Designing a nanobody against a CdiI immunity protein

The target is a CdiI immunity protein domain-containing protein from Alphaproteobacteria.

Target sequence: MPVPDEFVTFTAFFHQDFDLLFADGEGLIEDAIGHTPIEQRKIIKDYLDDLLSGKYTEAELRLIWKSTRAEISPFRGNDGSCADFLRLIRSFFA

Starting nanobody, numbered sequentially along the chain: QVQLVESGGGLVQTGGSLRLSCAASGRTIGVVAYGWFRQAPGKEREFVSSIRRFSGTTFYANSVKGRFTISRDNAKNTVYLQMNSLKAEDTAVYYCAAVVNFFLRSSTPSAYKYWGQGTQVTVSS

In silico complex, binder last:
Amino acid sequence: MPVPDEFVTFTAFFHQDFDLLFADGEGLIEDAIGHTPIEQRKIIKDYLDDLLSGKYTEAELRLIWKSTRAEISPFRGNDGSCADFLRLIRSFFA
Amino acid sequence: QVQLVESGGGLVQTGGSLRLSCAASGRTIGVVAYGWFRQAPGKEREFVSSIRRFSGTTFYANSVKGRFTISRDNAKNTVYLQMNSLKAEDTAVYYCAAVVNFFLRSSTPSAYKYWGQGTQVTVSS
Repeated sequence: MPVPDEFVTFTAFFHQDFDLLFADGEGLIEDAIGHTPIEQRKIIKDYLDDLLSGKYTEAELRLIWKSTRAEISPFRGNDGSCADFLRLIRSFFA
Repeated sequence: QVQLVESGGGLVQTGGSLRLSCAASGRTIGVVAYGWFRQAPGKEREFVSSIRRFSGTTFYANSVKGRFTISRDNAKNTVYLQMNSLKAEDTAVYYCAAVVNFFLRSSTPSAYKYWGQGTQVTVSS
């Protein structure tokens, strides 16, 4: 499934300077959602549900994340995974 | 703003068990991991155990592996530390803490933004 343009645009908020602007990850996620048109939020939420449906491996999720506009990698140098970061993002959607 | 309240501490004999609870409240939506730390008098605060919120992946200090179990009740927003086979060296104030920065390791005290006030565990022979 190709990555929706709405998701790609959403991931642009995860730029390499995020830690200068936000003390923690929740502020960045709230800001990204707040700048996303309401009609696009369902598309992003549904795509996140698809990514987290169990049909993708962690390796496949990492490739998808790297194909977006995000400049940070949630799975390097920590004890978290890409799947867990996507779950965190999903949790902020209604 | 996350509030953490520990309970379940007390006096117990060597070989005994205690179950610590940590009730989380406030803006917990951003929490990525919960951890237990302990501090004995004159010592630095040390990592005991942690659990990642979404995956449920657990981590343990070597000194407690096989004796302590961390778990989380999603419905109650509560983290538990089951402590079995207690030893005198387990005597300490136990702190619950929360990580809100996804990129920090949950075994490191500096990763934890929010801390409870602690509960005393005393193991007597």

Every structure and outcome here is a computed prediction, not a laboratory measurement.

What happens when the binder takes R27->S in CDR1, R53->G in CDR2 and F103->L in CDR3?

Result: Predicted binding is much weaker, and the design cannot be placed reliably on the target. Serine cannot keep R27's salt bridges to target E26 and E30, and leucine offers less surface than F103 to target F18, I72 and F85. R53 only grazed target S91.

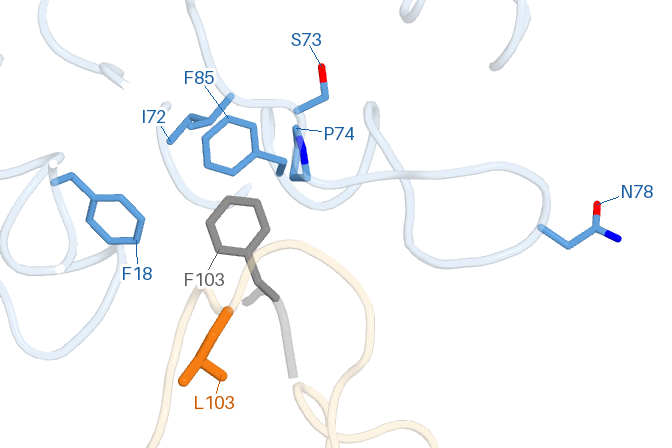
F103->L near target F18, I72 and F85, with the old side chain gray, the new one orange and target residues blue. Only one of the repeated predictions is pictured each time, with dashes for its possible hydrogen bonds; a bond that most other predictions lack is treated as absent in the text.

How do F102->I and S106->G in CDR3 fare?

Result: The predicted effect is strongly negative, with no dependable binding mode. F102 lay against target P74, G80, D84, F85 and L88, while S106 hydrogen-bonded to target D79. Losing either the ring or the hydroxyl could be responsible.

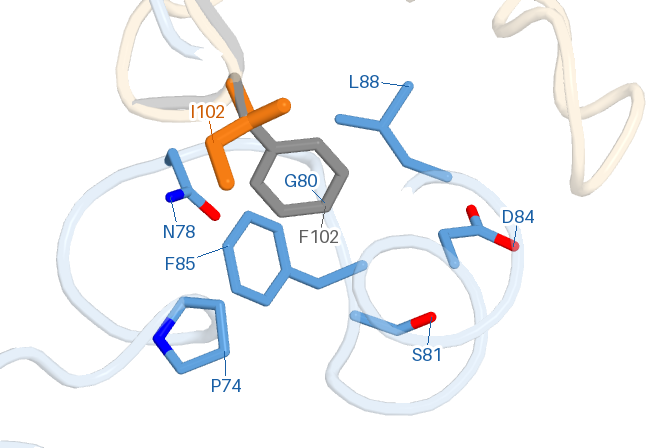
F102->I, overlaid on the parent pose, near target P74, F85 and L88.

What does R52->Y in CDR2 do?

Result: Predicted binding is essentially unchanged, and the parent sequence stays. Tyrosine still rests on target D79 and G80 but gives up the salt bridge to D79. Binder R105 gains a hydrogen bond to target G77's backbone, while V32 and F54 lose contact with target L88 and S91, respectively. The salt bridge appears dispensable.

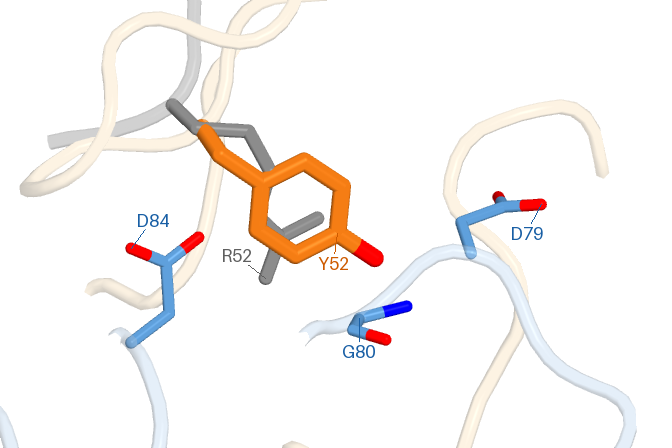
R52->Y beside target D79, G80 and D84.

What about R53->K in CDR2 with N101->R in CDR3?

Result: This is expected to be a far weaker binder, and its placement is uncertain. The original residues only brushed target S91 and A23, so their contacts do not explain the drop.

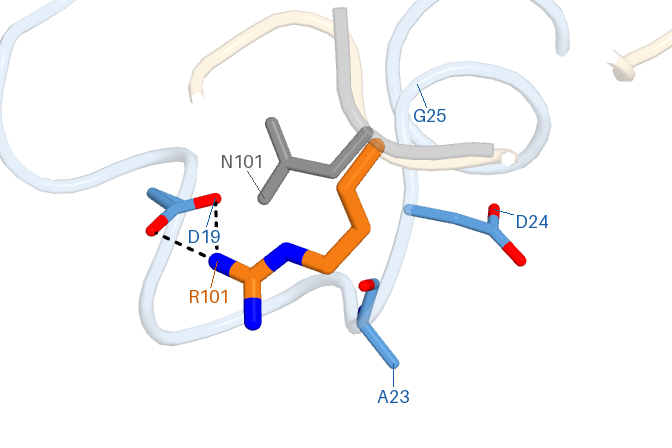
N101->R near target A23, D24 and G25.

What follows from G30->N in CDR1, F54->Y in CDR2 and S106->F in CDR3?

Result: The set is computed to be highly unfavorable, leaving no trustworthy pose. G30 lay near target E26, L88 and F92, and F54 rested on target R87, L88 and S91. Added bulk may crowd these sites, and phenylalanine cannot replace S106's side-chain hydrogen bond to target D79.

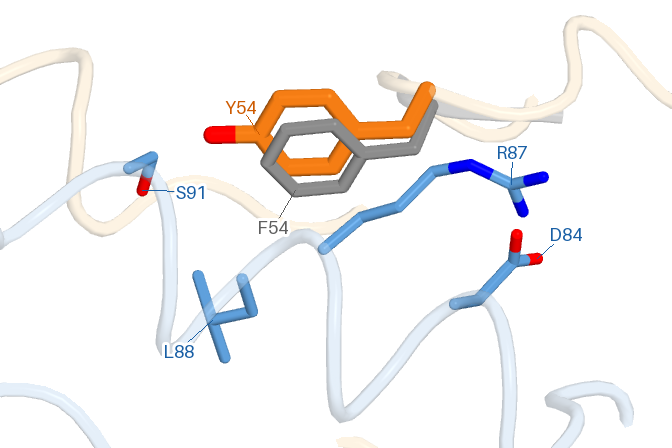
F54->Y, overlaid on the parent pose, near target R87, L88 and S91.

How does F102->T in CDR3 fare alone?

Result: It is predicted to diminish binding sharply, and no reliable complex emerges. Small, polar threonine probably cannot cover the largely nonpolar patch around target P74, F85 and L88 as the ring did.

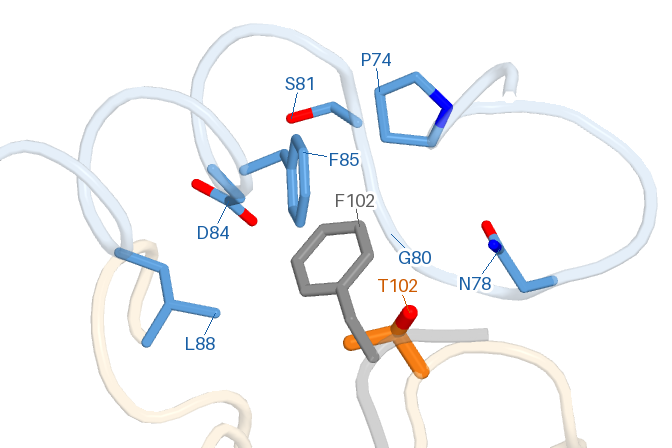
F102->T, overlaid on the parent pose, near target P74, F85 and L88.

What does R105->S in CDR3 do?

Result: Predicted binding is stronger, and this design becomes the parent sequence. Arginine only skimmed target G77, N78 and D79, whereas serine hydrogen-bonds to D79. A short donor seems better matched to this loop than a long, flexible one.

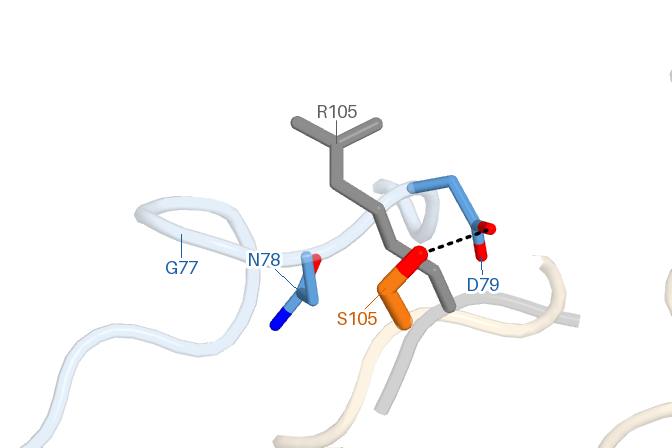
R105->S beside target G77, N78 and D79.

What comes of S55->N in CDR2 with F102->Q and F103->T in CDR3?

Result: The predicted effect is heavily negative, and the pose is unresolved. S55 hydrogen-bonded to target D84, and the two rings together covered target I72, P74, F85 and L88. Polar replacements likely suit that surface poorly, though the asparagine may also contribute.

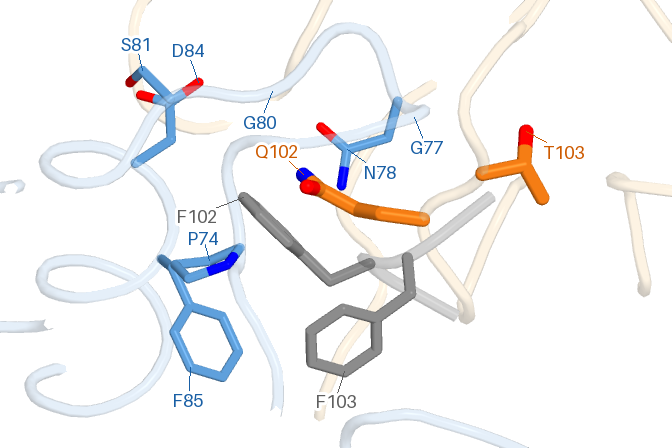
F102->Q and F103->T, overlaid on the parent pose, near target P74 and F85.

How about F54->W in CDR2 and F102->M in CDR3?

Result: Predicted binding is far weaker, with no credible placement. Tryptophan may be too large for F54's site on target R87, L88 and S91. Methionine is hydrophobic but lacks the flat face F102 presented to target F85 and L88.

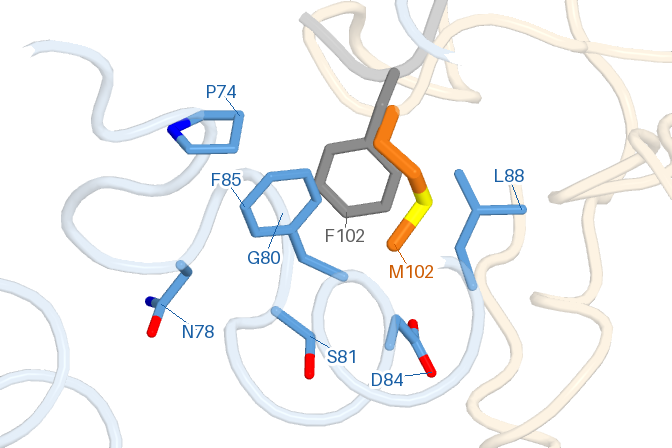
F102->M near target P74, F85 and L88.

What is the effect of S106->A in CDR3?

Result: It is computed to be unfavorable. Serine's hydrogen bonds to target D79 vanish, and alanine makes no lasting contact. Binder F59 also leaves D79, although binder I29 gains target S91. The hydroxyl appears to help hold this loop in place.

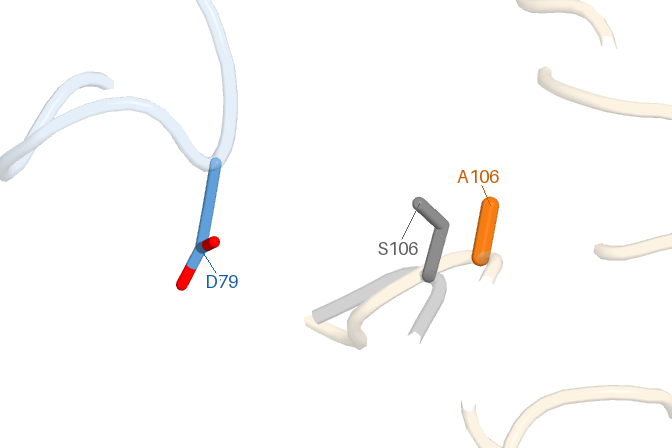
S106->A beside target D79.

What if R27->L in CDR1 joins F54->L and F59->L in CDR2?

Result: The design is expected to be a much weaker binder and has no well-defined pose. It removes the charge paired with target E26 and E30, the ring on target R87, L88 and S91, and the ring on target D79. Their separate costs are unknown.

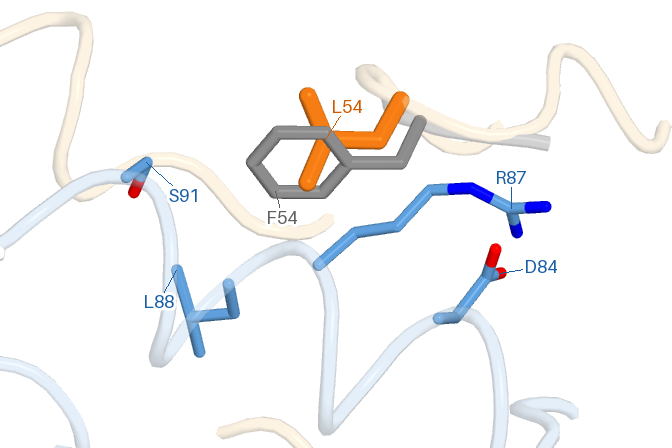
F54->L, overlaid on the parent pose, near target R87, L88 and S91.

How do V32->I in CDR1 and R52->Y and S55->T in CDR2 fare?

Result: Together they are predicted to boost binding, and all enter the parent sequence. The pose shifts, and I32 reaches target D84 and F85 as well as L88. Y52 trades salt bridges to target D79 and D84 for contact with G80, S81 and D84. T55 keeps the hydrogen bonds to D84 and also nestles against it, while binder F54 gains a backbone hydrogen bond there. Closer packing around this helix plausibly outweighs losses such as F102's contact with target P74.

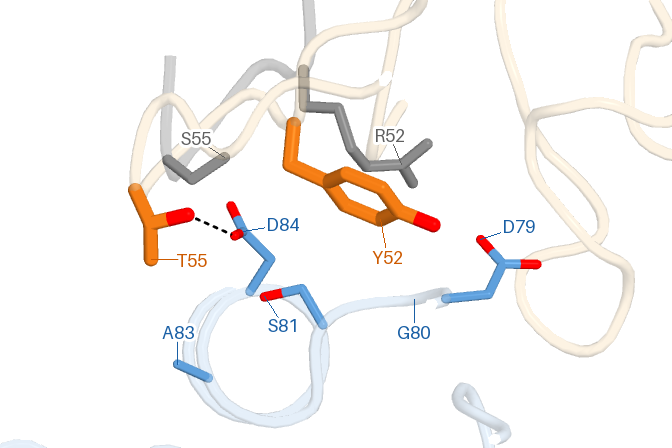
R52->Y and S55->T near target G80, S81 and D84.

What do G30->R and I32->L in CDR1 do with V100->K in CDR3?

Result: Predicted binding is weaker. R30 gains a salt bridge to target E30 and contact with E26 and F92. However, L32 loses target F85, K100 keeps its backbone bond to target G25 but leaves D24, and binder I29 comes off F92. The new charge pair apparently does not repay the lost packing.

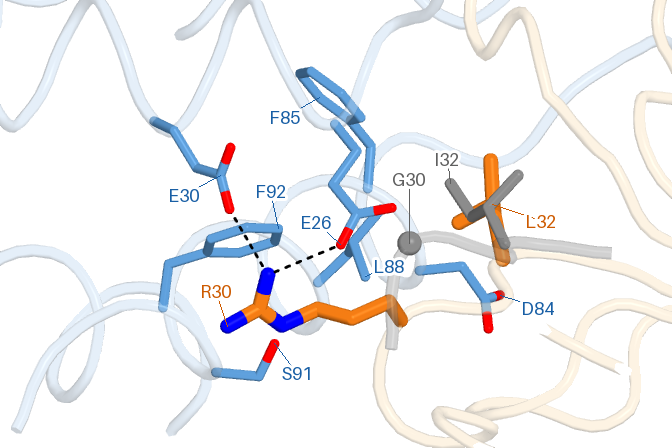
G30->R and I32->L near target E26, E30, F85 and F92.

What happens with N101->R and F103->W in CDR3?

Result: The predicted effect is positive, and both join the parent sequence. N101 only grazed target F18, but R101 hydrogen-bonds to target A23's backbone. W103 keeps F18 and the backbone bond to target R76, adds D24, and gives up F14, L28, I72, S73, P74 and F85. Binder F102 picks up F14 and L28 while leaving L88. The rings seem to share out the hydrophobic surface differently, though neither change can be credited alone.

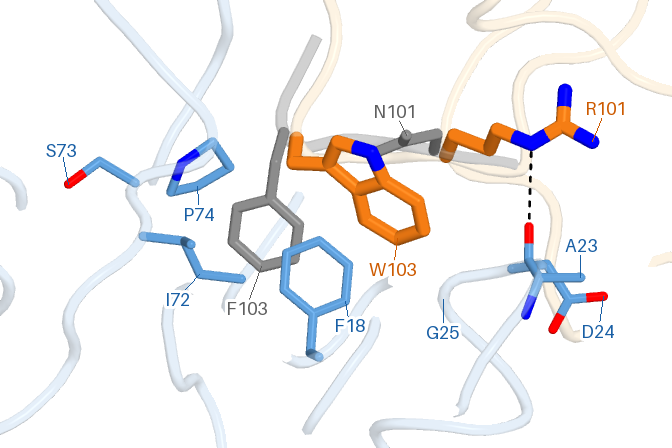
F103->W and N101->R near target F18, A23 and D24.

What about R53->K in CDR2 with V99->A and T108->D in CDR3?

Result: The set is computed to be favorable and is carried forward. K53 only brushes target D84, and positions 99 and 108 make no stable contact before or after. Binder W103 gains target A23 and loses its bond to R76, which does not clearly explain the gain. K53 and R101, unfavorable as a pair in the starting design, now coexist, so context seems to matter.

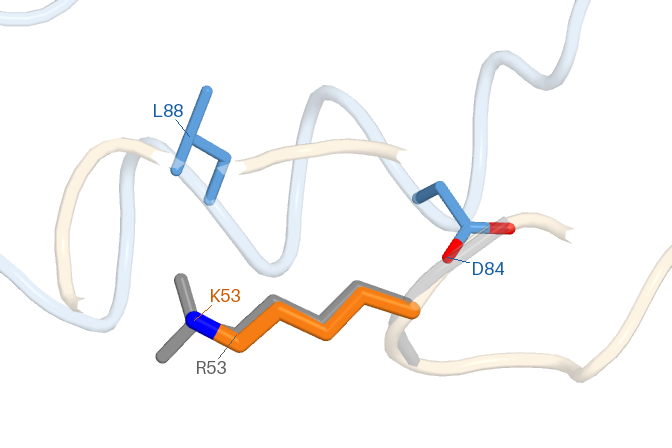
R53->K near target D84 and L88.

What does W103->Y in CDR3 do?

Result: It is predicted to diminish binding greatly. Tryptophan spanned target F18, A23, D24 and G25, while tyrosine holds no steady contact. Since phenylalanine made contacts here in earlier designs, the hydroxyl or the rearranged loop may matter as well as ring size.

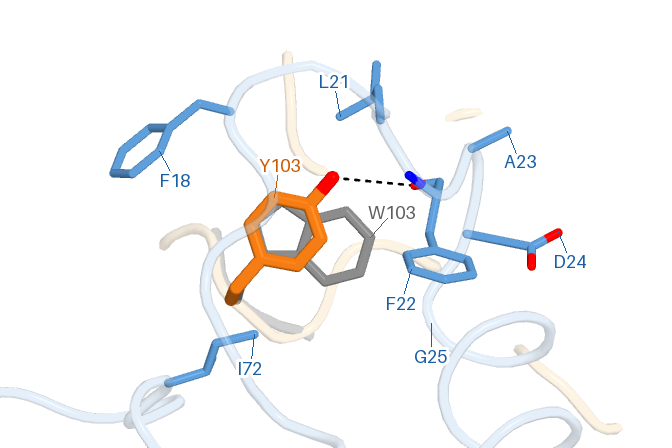
W103->Y near target F18, A23, D24 and G25.

How do Y52->D and T57->K in CDR2 fare with F102->Y in CDR3?

Result: Predicted binding is much weaker, and the complex cannot be modelled with confidence. Aspartate puts a negative charge where Y52 met target D84, and tyrosine brings a hydroxyl into F102's pocket of target F14, L28, I29, I72 and F85. Either could be costly. T57 had only slight contact with target S81 and D84.

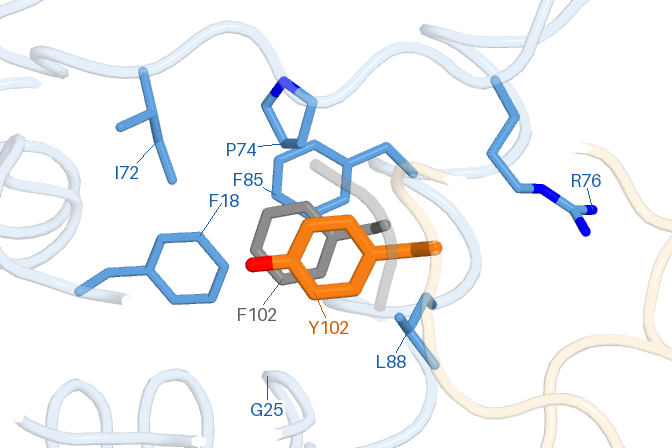
F102->Y near target F18, I72 and F85.

What is the effect of F102->L in CDR3?

Result: It is computed to be very unfavorable. Leucine keeps target G25 and F85 and adds L88, but loses F14, L28, I29 and I72. New CDR2 contacts with target N78, D79 and D84 do not compensate. Hydrophobicity alone seems insufficient without the ring's reach and shape.

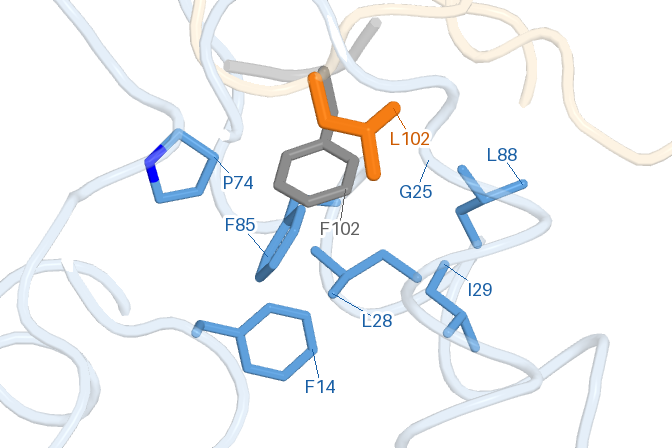
F102->L near target F14, L28, I29 and F85.

What comes of I32->H in CDR1 with R101->F and K113->R in CDR3?

Result: This is expected to be a far weaker binder. H32 keeps target L88 but loses D84 and F85, and F101 exchanges the hydrogen bond to target A23 for contact with D24. R113 retains the D24 salt bridge and bonds to A23's backbone itself. Binder F102 and W103 also shift, losing target I72 and A23, so disturbed packing is a plausible cause.

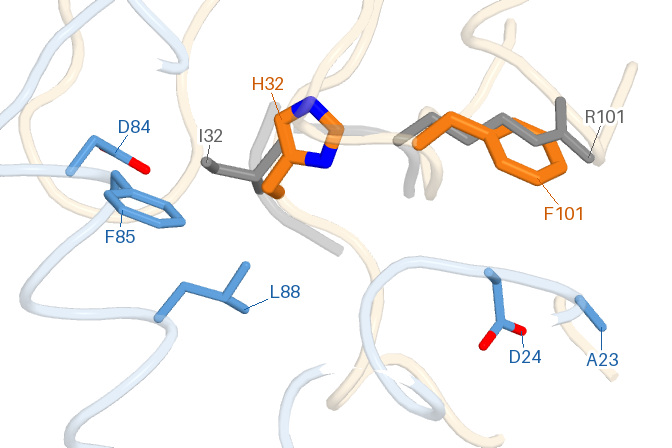
I32->H and R101->F near target A23, D24, F85 and L88.

The best design overall is the parent sequence formed by adding R53->K, V99->A and T108->D. It also carries V32->I, R52->Y, S55->T, N101->R, F103->W and R105->S. Its predicted binding is far stronger than the starting design's, and its interface is modelled with confidence.

Final sequence: QVQLVESGGGLVQTGGSLRLSCAASGRTIGVIAYGWFRQAPGKEREFVSSIYKFTGTTFYANSVKGRFTISRDNAKNTVYLQMNSLKAEDTAVYYCAAAVRFWLSSSDPSAYKYWGQGTQVTVSS

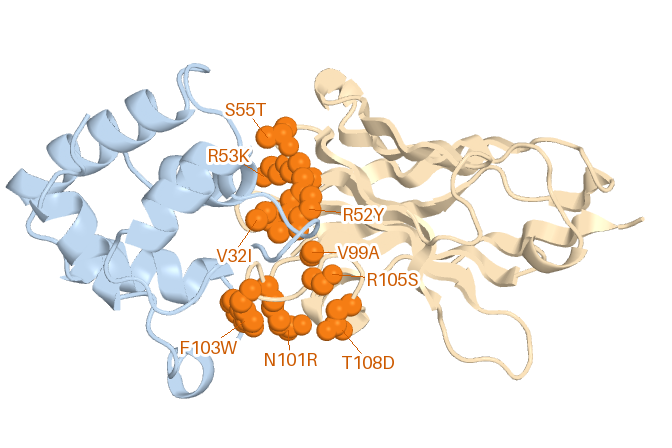
The final complex, with the target pale blue, the binder pale orange and side chains that differ from the start as orange spheres.

The predictions favor two aromatic anchors in CDR3: phenylalanine at binder position 102, in the pocket of target F14, L28, I29, I72 and F85, and tryptophan at 103, across target F18 and A23 to G25. Along the target helix from D84 to L88, they favor snug packing from binder I32, Y52, F54 and T55, with hydrogen bonds to D84, although these residues are supported mostly as groups. Small hydroxyl side chains at binder 105 and 106 suit target D79. At the edges, the best design pairs binder R27 with target E26, K113 with D24 and R101 with the A23 backbone.

The predictions argue against replacing F102, putting tyrosine at 103 or removing the hydroxyl at 106. Although the target is acidic, they do not reward giving up close packing for an extra salt bridge.